# Fitting a minibinder to a Longin domain

How can one small protein cover a greasy helix while also satisfying the backbone and charged side chains of a neighbouring strand? That is the problem posed by this site on the FUZ/MON1/HPS1 first Longin domain-containing protein from Candidatus Lokiarchaeota archaeon.

Target sequence: MNEINWIYIIDQSGANIFSYQNHVQGGGNGNLALLSHFLFALQSIAKTLKENEIRGVEIGNNRFFLCKEKMSNYLFILKTNRDADSLVIKPILQEVKEKFLEKFTGHFKLVIEDKIELLNAFREDVKVILKQKSNIQKFAETL

Starting binder, 74 residues: HKTVAERAQEILDFYQNEGYSLNDKKVFLKFAKKILKLIIESKEGFIVTFDDKEMTAEEVLKKVEELEAKADNQ

Predicted complex (target, then binder):
């Protein structure tokens, strides 16, 4: 799925535990750290603003789709350009969250070394999700 | 000139280098205010979407300033 730039997962303490960059473009790593802290900060003040969970943020040509997993308080973030279709992107974010939960349920207490193998397997799940959605999109374009 | 992302990174780096904790609510509110002001000055456009409404950077900033004022009154 060419519209998706990054997929990002932040734990309940604000630590980045998973990042996936869909393209090999360099120069984004510092911006990833900034972005995660800012989005985590915004999500943290949503309750203070007496609002429900933040679902989206648009900044310039960037769109961010967010969802928070209620039991773990992990934050799932998917970054696109401004032109991305939310009807296409939101289901992908939900599928990424569901696959993460399938893989990590019962393993949240593990130390980071034990999680590495699960995270590597999950990275392959993300690749499959993005490939499947790209194939469906290409097929629809040929009709 | 520097992008909004680059300027915001400088603010974050300052907080981290000075040892400020974003877990402290007063520190957090001041950090959020600085970032929101930067976004507003950039005029790049900013929308936060909740389940049932959208807010501009200006609207979020107003709320943050109100919360900051309440914290300072204590």
């Amino acid at each position: 799925m060419n519209e998706i730039n990054w997929i990002y997962i932040i734990d309940q303490s604000g630590a980045n535990i998973f990042s996936y960059q869909n393209h090999v473009q360099g120069g984004g790593n510092g911006n990833l750290a900034l972005l995660s802290h800012f989005l985590f900060a915004l999500q943290s003040i949503a309750k203070t603003l007496k609002e429900n969970e933040i679902r989206g943020v648009e900044i310039g040509n960037n769109r961010f789709f967010l969802c928070k997993e209620k039991m773990s308080n992990y934050l799932f973030i998917l970054k696109t350009n401004r032109d991305a279709d939310s009807l296409v992107i939101k289901p992908i974010l939900q599928e990424v969250k569901e696959k993460f939960l399938e893989k990590f349920t019962g393993h949240f207490k593990l130390v980071i070394e034990d999680k590495i193998e699960l995270l590597n397997a999950f990275r392959e799940d993300v690749k499959v999700i993005l490939k499947q959605k790209s194939n469906i999109q290409k097929f629809a374009e040929t009709l | 000139h520097k992008t909004v992302a680059e300027r915001a990174q400088e603010i974050l780096d300052f907080y981290q280098n000075e040892g400020y904790s974003l877990n402290d609510k007063k520190v957090f509110l001041k950090f959020a205010k600085k970032i929101l002001k930067l976004i507003i000055e950039s005029k790049e456009g900013f929308i936060v979407t909740f389940d049932d409404k959208e807010m501009t950077a200006e609207e979020v900033l107003k709320k943050v300033e109100e919360l900051e004022a309440k914290a300072d009154n204590q």

The binder's three helices initially lie against the target's helical surface, while its first strand pairs with the target's strand around Arg55 to Glu58. All structures and binding effects here are computed, not measured. Each design mutates the incumbent, the best binder so far.

## Design 1

Should you prioritize a binder with Phe31 to Asn, Phe46 to Tyr and Val48 to Met? No, predicted binding falls, so the starting binder stays.

Phe31, in helix 2, has no steady target contact, but on the first strand Phe46 covers target Phe38, Val57 and Ile59, and Val48 meets target Ile54. Extra polarity or length may suit this greasy patch poorly, though the mutant gives no reliable pose to check.

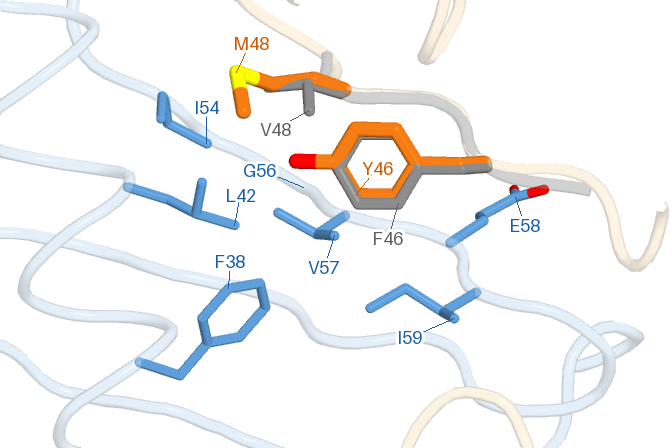
Phe46 to Tyr and Val48 to Met near target Phe38, Ile54 and Ile59, with old side chains gray, new ones orange and target residues blue. Dashes in these pictures mark polar contacts in a single prediction; the discussion ignores those that don't recur across predictions.

## Design 2

Is the variant with Thr49 to Tyr and Asp51 to Tyr worse at binding than the incumbent? No, it is predicted to be better, and both mutations carry forward.

Tyr49 keeps the strand's backbone hydrogen bonds to target Arg55 and Gly56, adding packing and a hydrogen bond with target Glu58. In the following loop, Tyr51 still touches target Asn52 and Arg55 but gives up a salt bridge to the latter. The added aromatic surface may outweigh that loss.

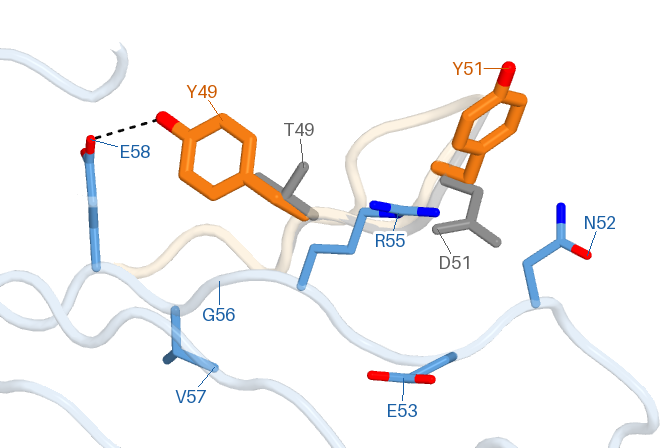
Thr49 to Tyr and Asp51 to Tyr beside target Asn52, Arg55 and Glu58.

## Design 3

Do Leu12 to Phe and Val48 to Lys help or harm? Together they greatly harm predicted binding.

Leu12, in helix 1, rests on target Ala33, Leu34 and His37, and Val48 on target Ile54. The mutant cannot be placed confidently. Burying lysine's charge against isoleucine is a plausible cost, but neither mutation is tested alone.

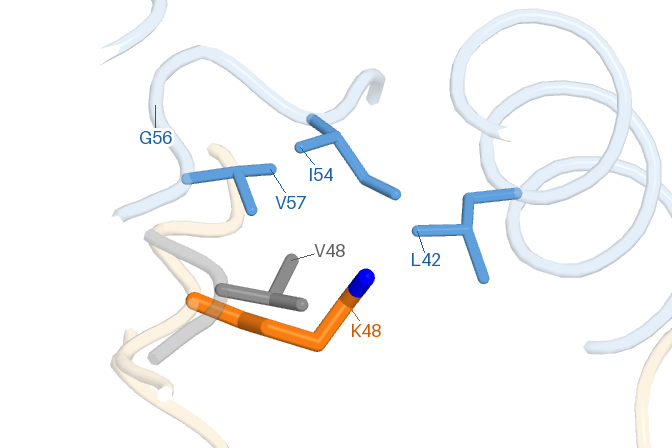
Val48 to Lys near target Leu42, Ile54 and Val57.

## Design 4

Does the binder bind better with Leu36 to Phe, Tyr51 to Phe and Lys63 to Leu? No, it is predicted to bind worse.

In helix 2, Phe36 reaches target Leu42 as well as Phe38, and in helix 3, Leu63 keeps lysine's contact with target Leu49. Phe51 loses target Arg55, and binder Leu22 and Asn23 lose contacts too, perhaps offsetting the new packing.

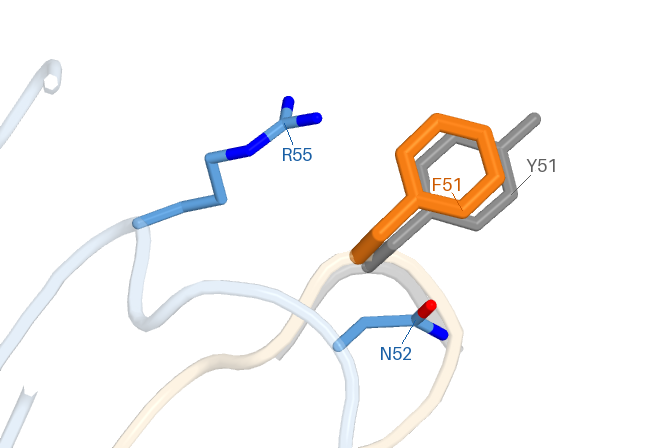
Tyr51 to Phe beside target Asn52 and Arg55.

## Design 5

Do Lys25 to Gln, Phe31 to Met and Phe50 to Tyr deserve priority? No, computed binding falls steeply.

Position 25, in helix 2, only grazes target Thr48 either way, and Tyr50 adds target Ala46 to the strand's contacts. The incumbent's Phe31 now lies against target Leu34, His37 and Phe38, whereas methionine merely skims that helix, suggesting that the ring's broad face matters.

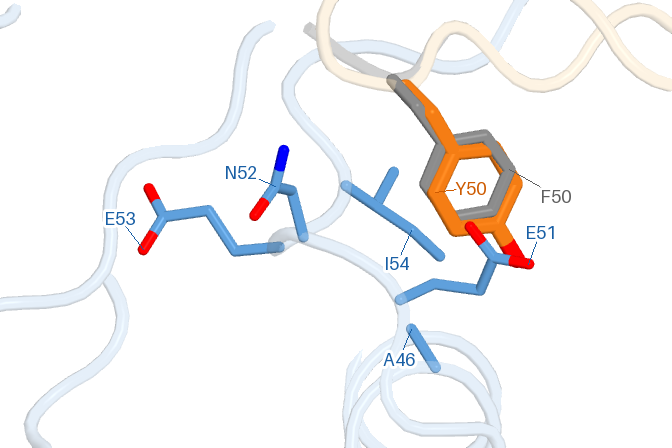
Phe50 to Tyr near target Ala46, Glu51 and Ile54.

## Design 6

Is binding worse with Ile39 to Phe, Phe46 to Tyr and Lys53 to Ile? Yes, far worse in the prediction.

Ile39, in helix 2, and Phe46 share target Phe38, so enlarging both may crowd it. On the second strand, isoleucine cannot replace Lys53's salt bridge to target Glu51. No dependable pose emerges to test either explanation.

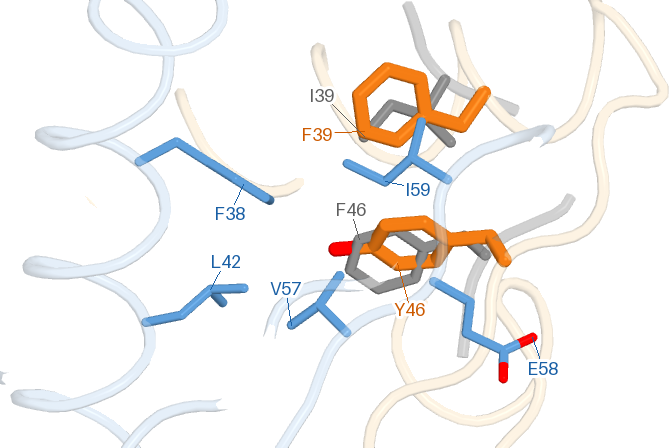
Phe46 to Tyr and Ile39 to Phe around target Phe38, Val57 and Ile59.

## Design 7

Are Leu12 to Phe, Asn23 to Thr and Phe50 to Glu a help or a hindrance? They help predicted binding, and all three join the incumbent.

Phe12 keeps leucine's partners, and Thr23, in a loop, still touches target Ser13. Glu50 gives up packing on target Glu51 and Ile54 and sits near Glu51's like charge, while that residue's salt bridge passes from binder Lys53 to Lys63. New strand packing on target Glu58 and Arg63 may compensate, but the mutated residues' own contacts do not explain the gain.

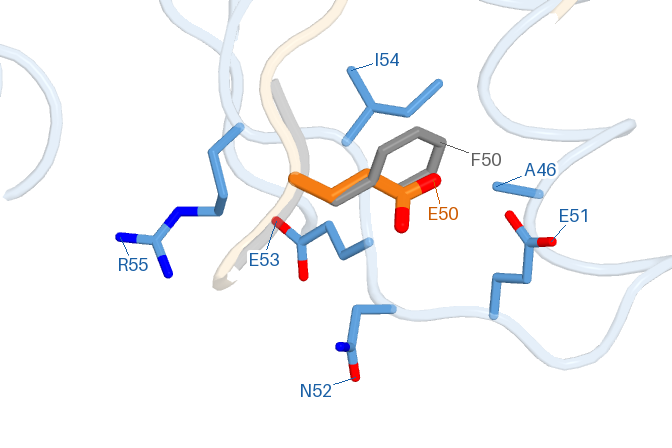
Phe50 to Glu near target Glu51 and Ile54.

## Design 8

Does binding improve with Phe28 to Gln and Ile39 to Leu? Yes, it is predicted to, and both are kept.

In helix 2, Phe28 lies against target Ala41, Ser44 and Ile45. Glutamine retains the alanine contact and hydrogen-bonds to the serine, which may suit this partly polar spot. Leu39 stays on target Phe38, and binder Lys53 regains its salt bridge.

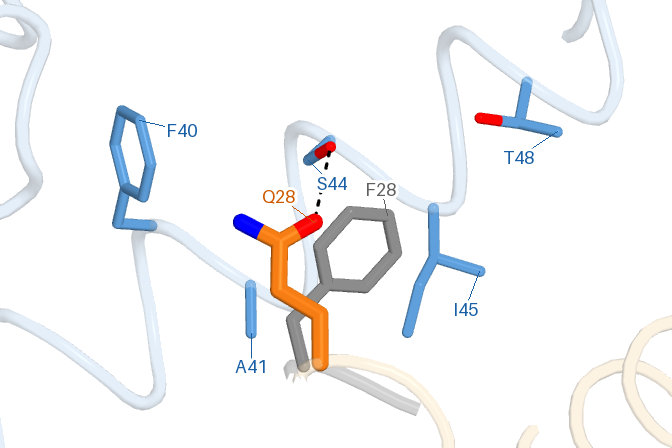
Phe28 to Gln beside target Ala41, Ser44 and Ile45.

## Design 9

Should Val48 to Lys with Tyr49 to Met be high on your list? No, expected binding drops sharply.

Lys48 leaves target Ile54 for a salt bridge and backbone bond with target Glu58. Met49 meets target Leu42, losing tyrosine's hydrogen bonds. The strand appears to slip out of register, which a new salt bridge seemingly cannot repay.

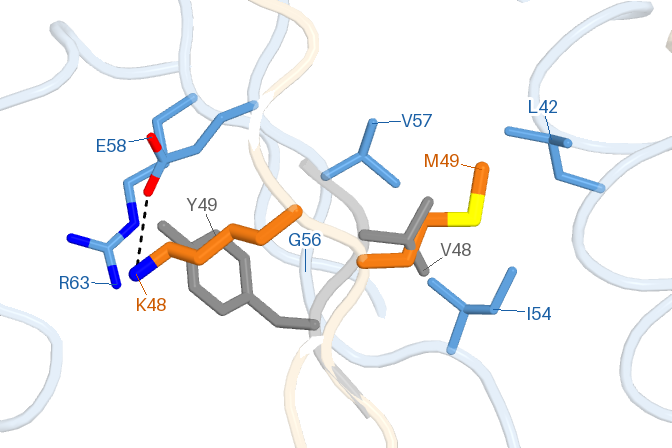
Tyr49 to Met and Val48 to Lys near target Leu42, Ile54 and Glu58.

## Design 10

Does the variant with Ala8 to Met and Phe46 to Thr bind worse than the incumbent? Yes, its modelled binding is far worse.

Met8 firms up helix 1's faint contact with target Leu34. Thr46, however, loses the ring's hydrophobic packing and takes over binder Ile47's backbone bond to target Glu58. Threonine may be too small and polar to anchor the strand.

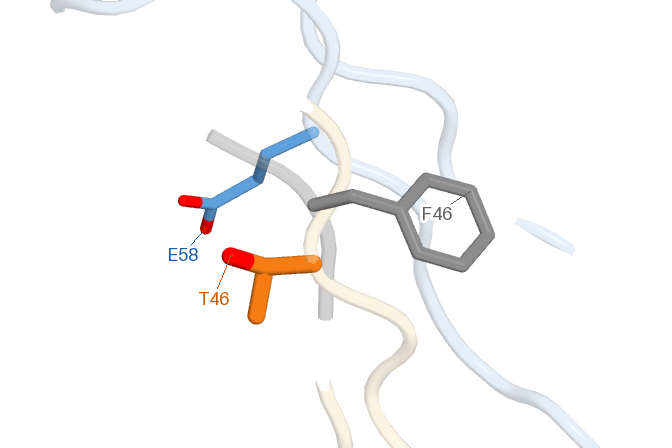
Phe46 to Thr by target Glu58, with the old binder laid onto the new pose.

## Design 11

Do Ile35 to Leu, Phe46 to Thr and Tyr51 to Asn help or harm? They harm predicted binding.

Leu35 keeps helix 2 against target Phe38, and Asn51 adds hydrogen bonds to the backbone of target Glu53. Thr46 only brushes the target strand, so the missing ring probably outweighs those bonds.

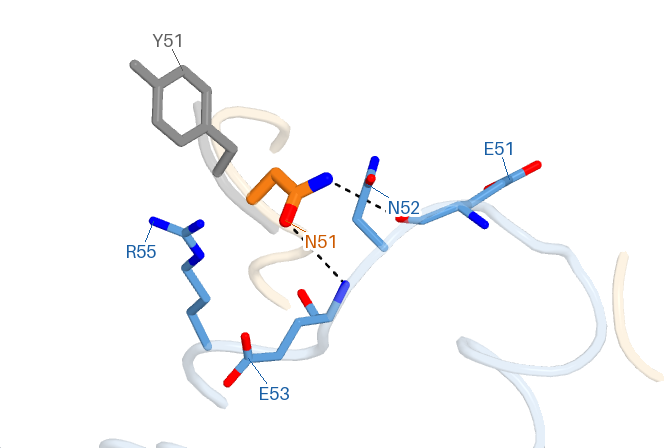
Tyr51 to Asn beside target Asn52 and Glu53.

## Design 12

Is binding better with Gln9 to Ile and Glu50 to Arg? No, it is computed to be worse.

Ile9, in helix 1, touches target Asn31 without glutamine's hydrogen bond. Arg50 turns a like-charge contact with target Glu51 into a salt bridge, but binder Lys53 loses its own, so the charge reversal may simply swap partners.

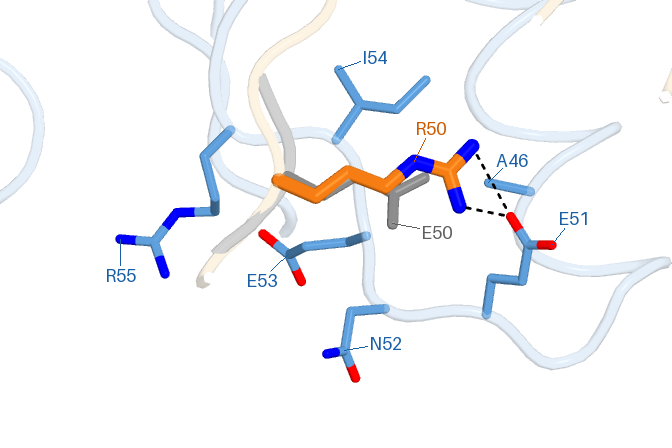
Glu50 to Arg near target Glu51 and Ile54.

## Design 13

Would you prioritize Leu22 to Phe with Leu36 to Lys? You should not, as predicted binding falls a long way.

Leu22 rests on target His37 from a loop, while Leu36 hardly reaches target Phe38. Bulk in the loop or charge near that greasy ring could be responsible, but the mutant's pose is too uncertain to tell.

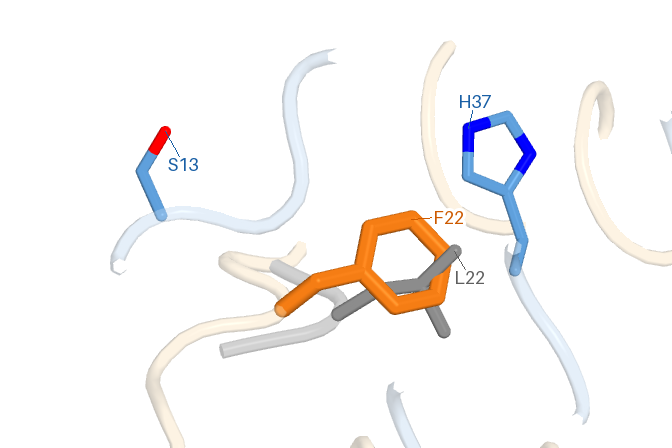
Leu22 to Phe near target Ser13 and His37.

## Design 14

Is the binder worse off with Gln9 to Glu and Val64 to Leu? No, predicted binding is about equivalent, and the incumbent stays.

Glu9 trades the hydrogen bond to target Asn31 for packing on target Leu34. In helix 3, Leu64 meets target Ile45 just as valine does. Gains and losses seem to balance.

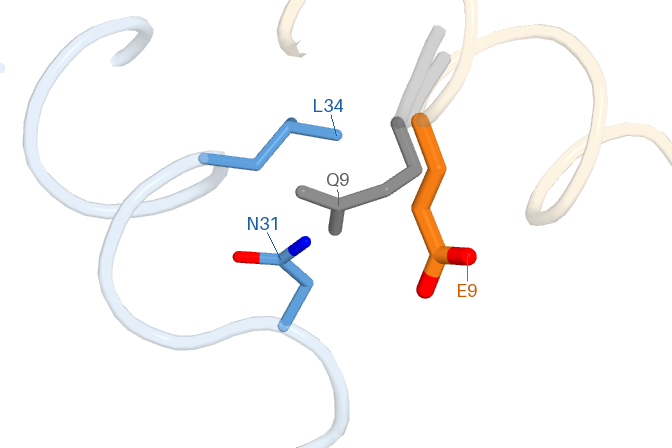
Gln9 to Glu beside target Asn31 and Leu34.

## Design 15

Do Tyr49 to Asn and Tyr51 to Asp strengthen or weaken binding? They are predicted to weaken it.

Asp51 restores the salt bridge to target Arg55 and hydrogen-bonds to target Asn52. Asn49 preserves the backbone pairing but no longer reaches target Glu58 or Arg63, suggesting that tyrosine's reach there is worth more.

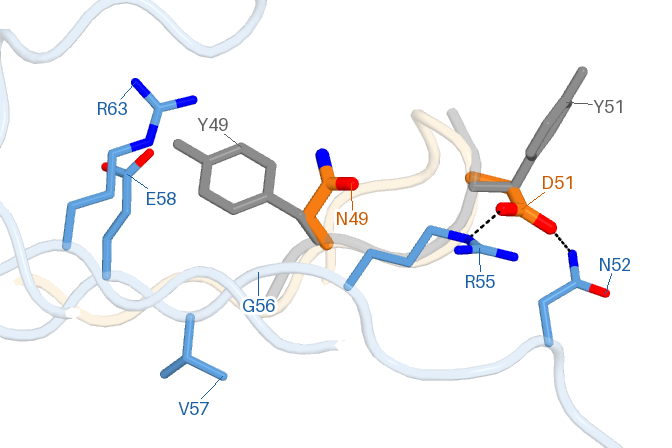
Tyr49 to Asn and Tyr51 to Asp near target Asn52, Arg55, Glu58 and Arg63.

## Design 16

Does the binder hold on better with Gln9 to Ala and Phe31 to Gln? No, modelled binding is much worse.

Ala9 touches target Leu34 but loses the bond to target Asn31. Gln31 makes no lasting contact, probably leaving target Leu34, His37 and Phe38 less well covered than the ring does.

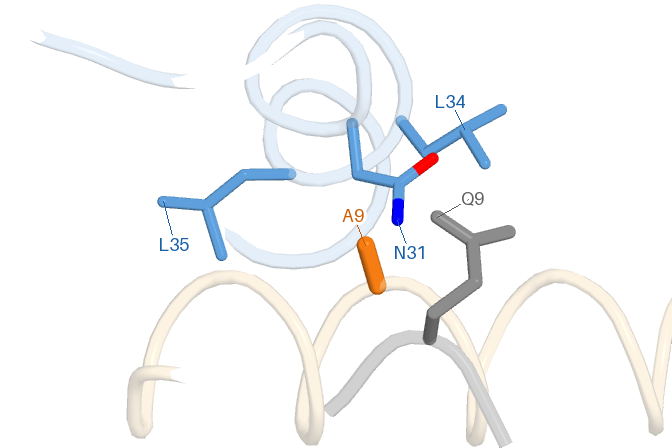
Gln9 to Ala near target Asn31 and Leu34, with the old binder laid onto the new pose.

## Design 17

Is Leu29 to Phe with Tyr49 to Leu worth prioritizing? No, predicted binding falls heavily.

Phe29, in helix 2, keeps target Ile45 and adds target Thr48. Leu49 moves to target Ile54, losing tyrosine's backbone and side-chain hydrogen bonds. A purely greasy residue here may pull the strand out of its pairing.

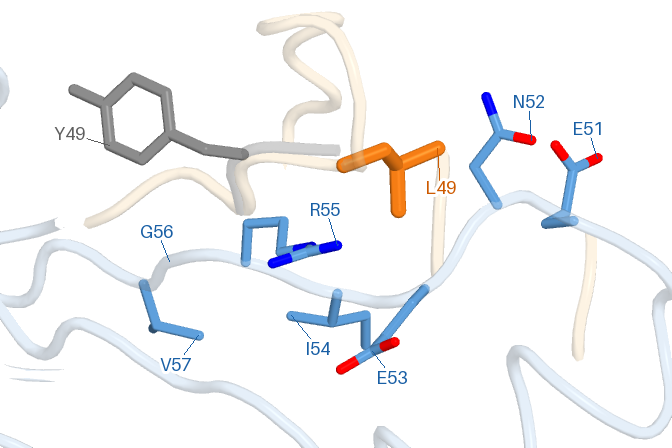
Tyr49 to Leu near target Ile54, Arg55 and Gly56.

## Design 18

Is the variant with Gln28 to Arg and Glu50 to Ala a poorer binder? Yes, it is expected to be worse.

Arg28 exchanges the hydrogen bond with target Ser44 for bonds to target His37 and the Ser13 backbone. Ala50 removes the like charge near target Glu51 but makes only glancing contacts. These changes do not clearly explain the decline.

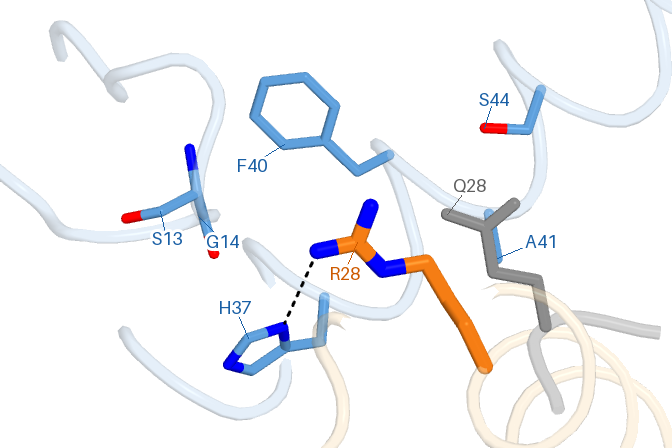
Gln28 to Arg among target Ser13, His37, Phe40 and Ser44.

## Design 19

Do Lys25 to Gly and Phe46 to Leu help or harm? Neither, really: predicted binding is about the same, so the incumbent stays.

Gly25 gives up only a faint touch on target Thr48. Leu46 trades the ring's partners for packing and a backbone bond with target Glu58. Binder Leu39 and Ile47 pick up target Ile59 and Ile54 respectively, which may compensate.

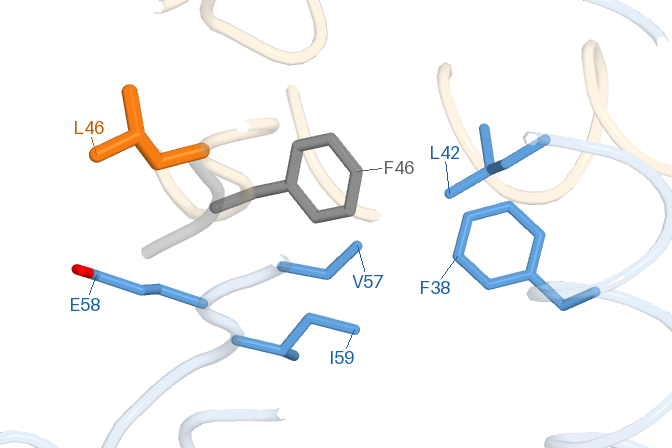
Phe46 to Leu near target Phe38, Glu58 and Ile59.

## What this target wants

The best binder is design 8, predicted to bind far better than the start, with a confidently modelled interface. It carries Leu12 to Phe, Asn23 to Thr, Phe28 to Gln, Ile39 to Leu, Thr49 to Tyr, Phe50 to Glu and Asp51 to Tyr.

Final sequence: HKTVAERAQEIFDFYQNEGYSLTDKKVQLKFAKKILKLLIESKEGFIVYEYDKEMTAEEVLKKVEELEAKADNQ

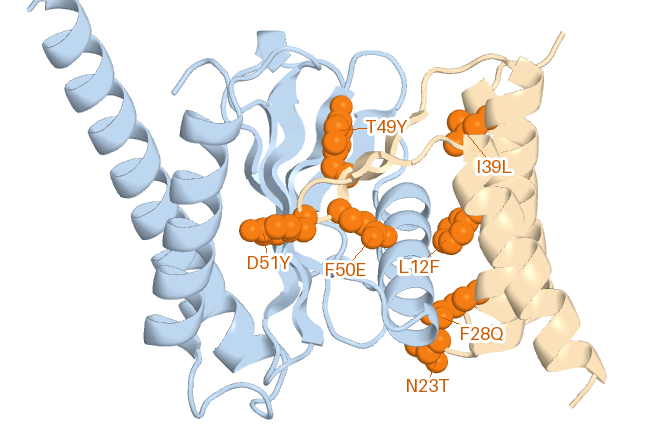
The final complex, with the target pale blue, the binder pale orange and side chains that differ from the start as orange spheres.

Because mutations always come in groups, single-position preferences are inferences. Against the target's helix, the predictions favor hydrophobic cover: binder Phe12 and Phe31 over target Leu34 and His37, aliphatic residues at binder positions 35 and 39 on target Phe38, and binder Leu29, Val64 and Leu67 farther along. Binder Gln28 supplies a polar partner for target Ser44.

Along the binder's first strand, they favor intact backbone pairing, a sizeable hydrophobe at 46 (Phe, with Leu apparently tolerated), compact Val48 on target Ile54, and Tyr49 reaching target Glu58 and Arg63. Nearby, binder Lys53 and Lys63 pair with target Glu51.

They disfavor designs that remove the binder's ring at 31 or 49, put Tyr or Thr at 46, or put Lys or Met at 48. A new salt bridge does not ensure better predicted binding when packing or hydrogen bonds are lost along with it.